# Shaping a minibinder against a Halomonas DNA repair methyltransferase

The target is methylated-DNA--protein-cysteine methyltransferase from Halomonas, or possibly one domain of it. The site combines an acidic stretch near its N-terminus, a nearby acidic loop, and helices near its C-terminus.

Target sequence: MSHDTLDYYRPPDADALGLVLIRASAEGVTEIDFVDAETEPARPGPLTELAREQLAEYFAGSRRDFDLPLAPQGTDFQRRVWEALAGIPFGETRNYAELAEQLGSKGGQRAVGAANGRNPIAIVVPCHRVIGSDGRMTGYAGGIGRKRWLLAFEAGEVPMLLG

The binder has 92 residues and faces the site with two helices.

Starting binder sequence: MSLPELRRRLRELVEELKHVREELGRVLERQEDLLEEAERVEREGGEGERRRMREEYARRHAELMREAEPIRREIRALARQIEEVREAMARA

Folding the sequences together gives this model.
Amino acid sequence: MSHDTLDYYRPPDADALGLVLIRASAEGVTEIDFVDAETEPARPGPLTELAREQLAEYFAGSRRDFDLPLAPQGTDFQRRVWEALAGIPFGETRNYAELAEQLGSKGGQRAVGAANGRNPIAIVVPCHRVIGSDGRMTGYAGGIGRKRWLLAFEAGEVPMLLG
Amino acid sequence: MSLPELRRRLRELVEELKHVREELGRVLERQEDLLEEAERVEREGGEGERRRMREEYARRHAELMREAEPIRREIRALARQIEEVREAMARA
């Protein structure tokens, strides 16, 4: 059962972002997460290699949509939220109320925010594209600095701004 | 150093690196805020305002880059120490 693969991708400005950890099972990519250093030995496989290639294309500006099999673990509600996140286009944002309305017609934004913050697959499931209605940068597991970096990058402001 | 001691040291270095990286993040946030202001003035400002903002942007951007540099050096130094500990653990 536990035949999981693991690898790392070094993004641009690793001083600010650190490394990107990738985990995959036989069923798909299970985790993409920002980490500060490589603390587990890599054990790469075809899915982690594919994810690394697509992340490299994303950061190079040549890819805006990911084509990866995903197998995130979570509740049915969490997975539904993460699927909705995947629909937010590159360079766009949504607030939590908008996303909650998309998933149902009620004011479920608190539950959506909690699910957004538990997203196991950063970047590919773009939880960084959801912000508070007042512009607040809360609920991002990788930290606010990384969220702002990704949003600035998708807005076309990096690398010209950050050097 | 024993393997358990090396693992403890690694954890400490990674935590310190996380905190220093967060410090860099705060400088980069100020840089982004500066750009957003400059872009607003380009869209909405008069010719004199735009010229003054371009000059101010260049000055403040350079200041922020200078603030970031020692933080980036510390991050890189911590990363090297982490690599040294990982190499020692591989030999243990």

Each variant makes replacements in the working design, the best binder so far, and is compared with it. The structures and binding effects, however plausible, are computed rather than measured.

## The acidic loop and the interface edges

L10F+Y57F is predicted to be strongly unfavorable for binding. Binder L10, on helix 1, only grazes target T39, while Y57, on helix 2, grazes target L161. The pair adds bulk at one position and removes a hydroxyl at the other. No reliable pose results, and this variant cannot separate their effects.

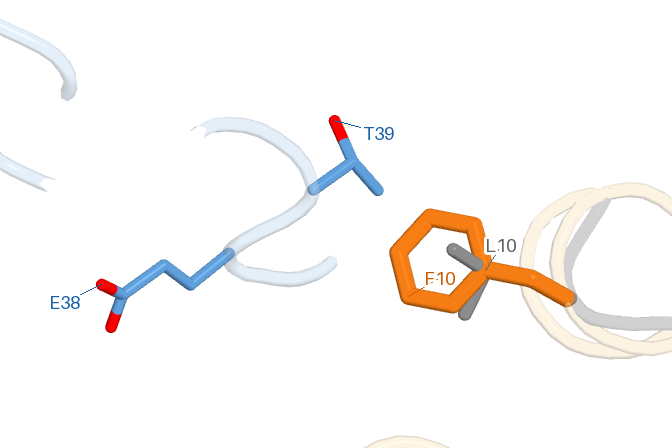
L10F is overlaid on the earlier pose near target E38 and T39, with the old side chain gray, the new one orange and target residues blue. Here and below, any dashes link polar atoms that lie close in one sampled model; only those that persist from model to model count as bonds in the text.

With L17I+I82V, the binder is expected to hold the target far less firmly. Binder L17 rests against target D36, and I82 against target A37; the variant has no dependable placement. Both new side chains branch next to the backbone, which may alter packing or strain the helices, though neither can be singled out.

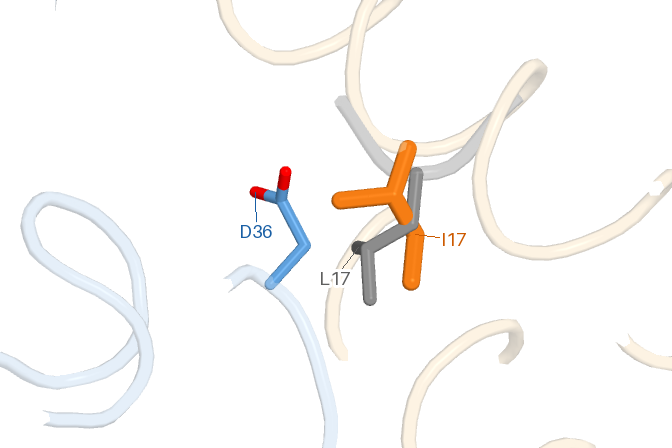
L17I is overlaid on the earlier pose beside target D36.

After K18G, the modelled binder holds on more loosely than the working design does. Binder K18 lies against target D36, and with glycine the pose becomes uncertain. Glycine has no side chain to offer and tends to loosen helices, either of which could explain the loss.

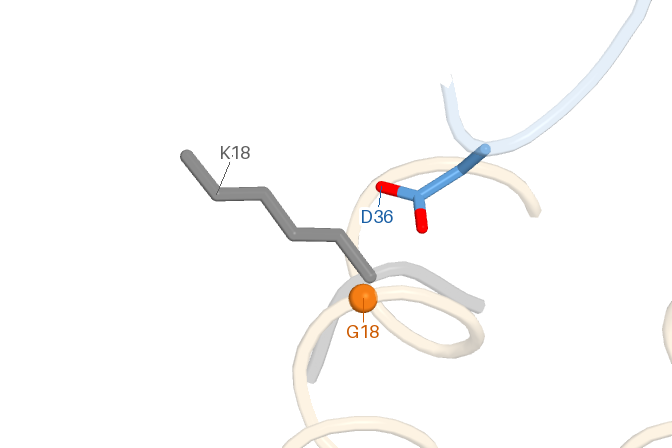
K18G is shown beside target D36.

For L10F alone, predicted binding worsens sharply. Leucine's light touch on target T39 gives way to an unresolved pose, so this replacement is harmful even without Y57F. So slight a contact hardly explains the loss; perhaps the ring crowds its surroundings.

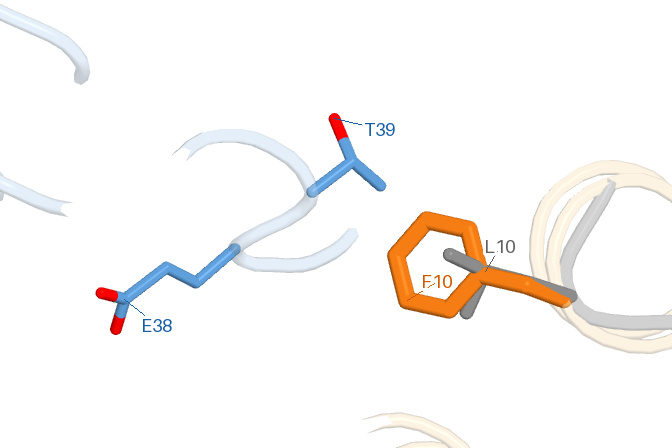
L10F is overlaid on the earlier pose near target E38 and T39.

The computed consequence of V14F+E32V is greatly weakened binding. Binder V14 skims target D36, A37 and T39, while binder E32 sits near the like charge of target E157. The variant cannot be placed reliably. Phenylalanine may crowd the loop, but valine's own effect remains unknown.

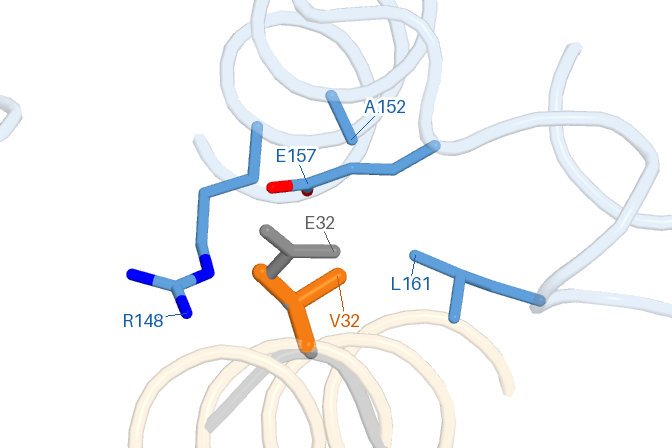
E32V is overlaid on the earlier pose among target R148, A152, E157 and L161.

## Around the target's aspartates

R21H+R76M is predicted to be highly unfavorable. Binder R21, on helix 1, hydrogen-bonds to the backbone of target A14, D15 and D36 and forms a salt bridge with D36. Binder R76, on helix 2, pairs with target D15. Short, mostly neutral histidine and uncharged methionine probably cannot sustain this network, and no clear pose emerges.

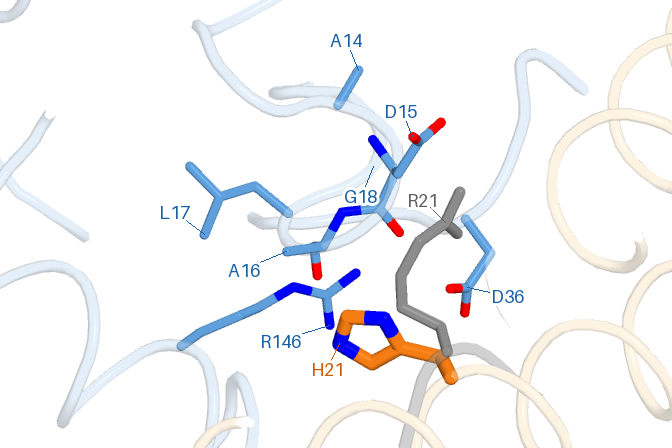
R21H is overlaid on the earlier pose near target A14, D15 and D36.

With L28I+H61N, the binder is modelled as holding the target much less firmly. Binder L28 leans on target L162, and H61 hydrogen-bonds to the backbone of target L161. The variant's position is uncertain. Asparagine may fall short of that backbone, although the pair leaves responsibility open.

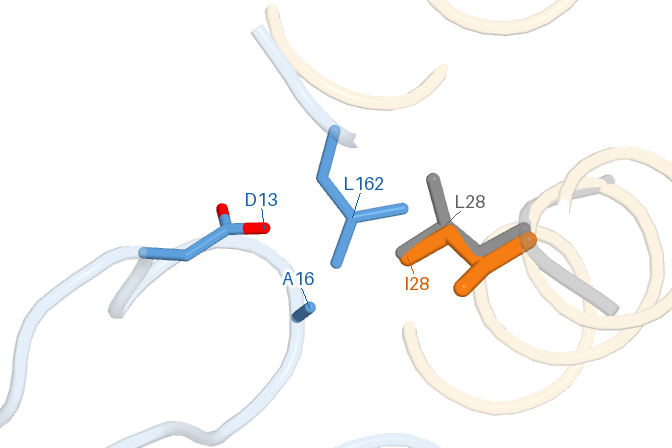
L28I is overlaid on the earlier pose near target D13, A16 and L162.

After R72E, the predicted grip is far looser than the working design's. Binder R72, on helix 2, forms salt bridges with target D13 and D15. Glutamate presumably turns that attraction into repulsion, and no trustworthy pose remains.

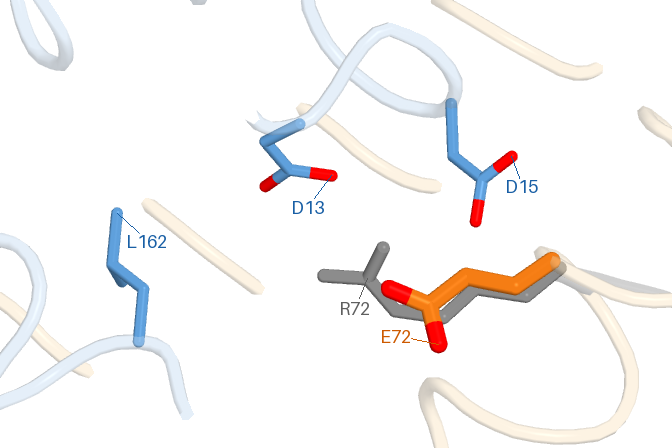
R72E is overlaid on the earlier pose beside target D13 and D15.

For R21F+R86N, computed binding worsens greatly. Phenylalanine cannot supply the hydrogen bonds or charge of binder R21. Binder R86 engages both the backbone and the carboxylate of target E38, a job poorly suited to short, neutral asparagine. Either loss could explain why the variant lacks a settled pose.

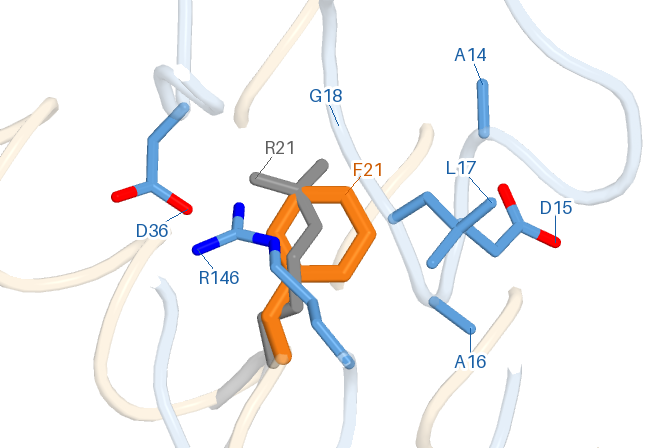
R21F is overlaid on the earlier pose near target A14, D15 and D36.

The expected consequence of K18R is preserved binding. Arginine keeps lysine's packing against target D36 and adds a salt bridge, while binder Q31 loses its packing against target L162. The added bridge brings no evident net gain, so the starting sequence remains the working design.

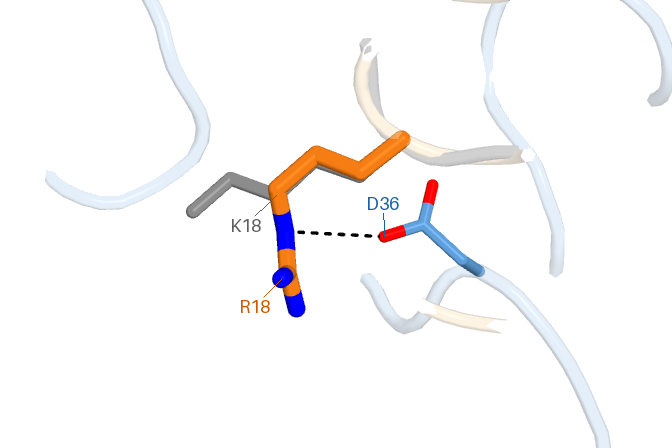
K18R is shown beside target D36.

R72I is predicted to be very unfavorable. Isoleucine cannot pair with target D13 and D15 as arginine does, and the placement becomes unreliable. Since both a neutral and an acidic replacement fare badly, arginine's charge and reach appear to matter in their own right.

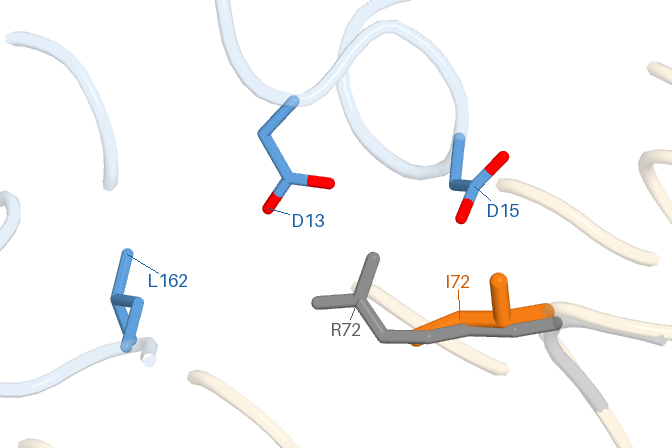
R72I is overlaid on the earlier pose beside target D13 and D15.

## Binder helix 1 and the target's C-terminal helices

With E29D, the binder is expected to hold the target far less firmly. Binder E29 lies along target R148, whereas the aspartate variant has no convincing pose. The charge is unchanged, so shorter reach or aspartate's poorer fit in helices may be responsible.

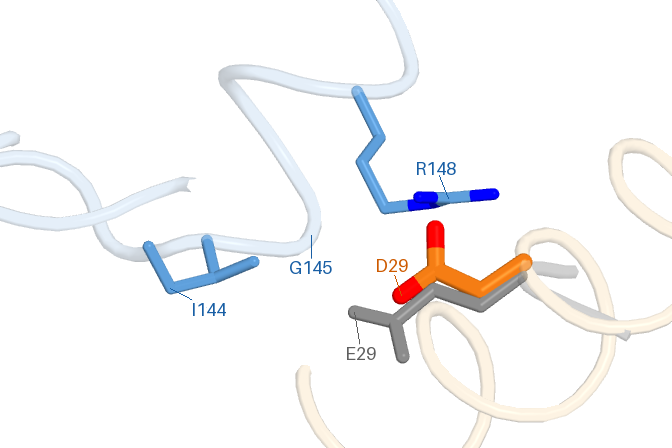
E29D is overlaid on the earlier pose near target I144, G145 and R148.

After E39I, the modelled binder holds on about as tightly as the working design does. Binder E39 sits near the like charge of target E157, which isoleucine merely brushes, and binder Q31 loses its packing against target L162. Removing this repulsion seems insufficient by itself, and the replacement is not kept.

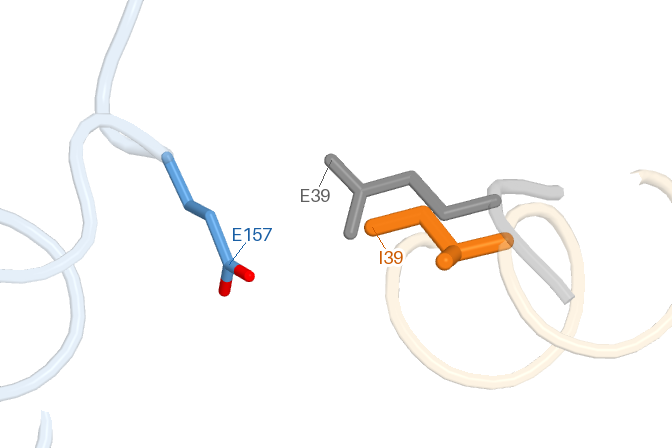
E39I is shown beside target E157.

For E32I, predicted binding improves greatly. A glutamate close to acidic target E157 becomes an isoleucine nestled against target R148, A152 and L161. Binder E36 also gains a salt bridge with target R148 and packing against E157, although binder Q31 no longer rests on target L162. The gain probably comes from trading repulsion for nonpolar contact, since even arginine offers a hydrocarbon stem to pack against. This variant becomes the working design.

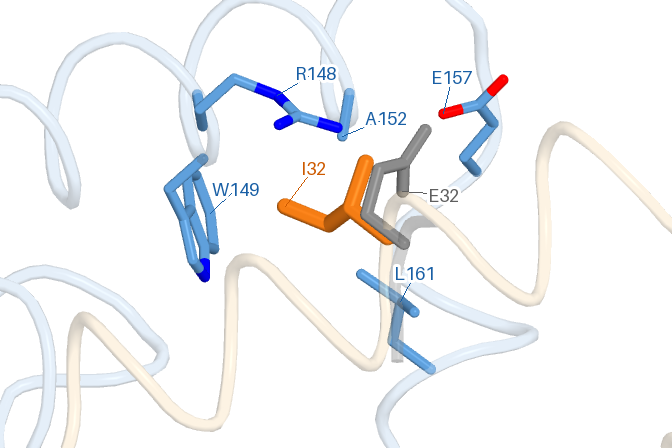
E32I is shown among target R148, W149, A152, E157 and L161.

The computed consequence of L28I+E39M is strengthened binding. Binder position 28 contacts target A16 both before and after, while flexible methionine settles against target E157 in place of a like charge. That new packing may help, but neither replacement is tested alone. The result also suggests that the earlier loss with L28I+H61N reflects H61N or the different background. Both L28I and E39M are carried forward.

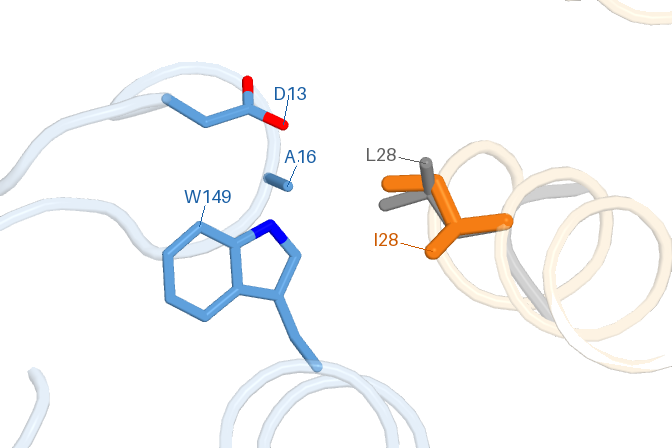
L28I is shown near target D13, A16 and W149.

E29N+I32E is predicted to be strongly unfavorable, and it is not kept. Binder E29 contacts target R148, and I32 contacts target R148, A152 and L161; the variant yields no reliable pose. Restoring glutamate at 32 undoes a large gain and probably contributes, while asparagine at 29 may add a cost of its own.

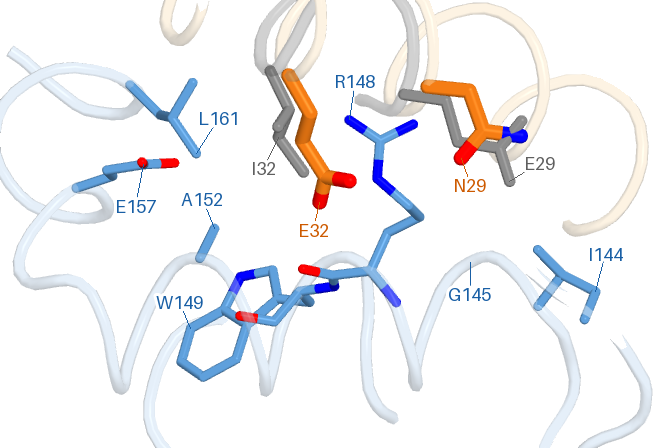
E29N+I32E is overlaid on the earlier pose near target R148, A152, E157 and L161.

## The whole interface

The best design overall carries L28I+E32I+E39M. Its interface is modelled with confidence, and it is predicted to bind far better than the start.

Final binder sequence: MSLPELRRRLRELVEELKHVREELGRVIERQIDLLEEAMRVEREGGEGERRRMREEYARRHAELMREAEPIRREIRALARQIEEVREAMARA

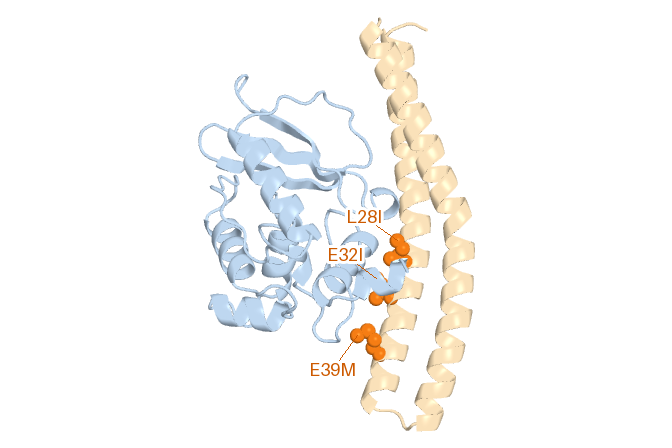
The final complex shows the target in pale blue, the binder in pale orange, and the side chains from L28I+E32I+E39M as orange spheres.

The predictions favor positive side chains facing the target's acidic patches. The clearest case is binder R72, opposite target D13 and D15. Binder R21, R76 and R86 also appear to carry the interface, though they are only replaced in pairs. Binder position 18 accepts lysine or arginine.

Toward the target's C-terminal helices, the predictions favor nonpolar packing, above all isoleucine at binder position 32 against target R148, A152 and L161. Binder I28 and M39 help as a pair, while binder E29, D33 and E36 give target R148 acidic partners.

The predictions argue against glutamate at binder position 32, loss of arginine at 72, aspartate at 29, glycine at 18 and phenylalanine at 10. They also favor keeping binder L17 and I82 against the acidic loop, where even a conservative pair of replacements is costly.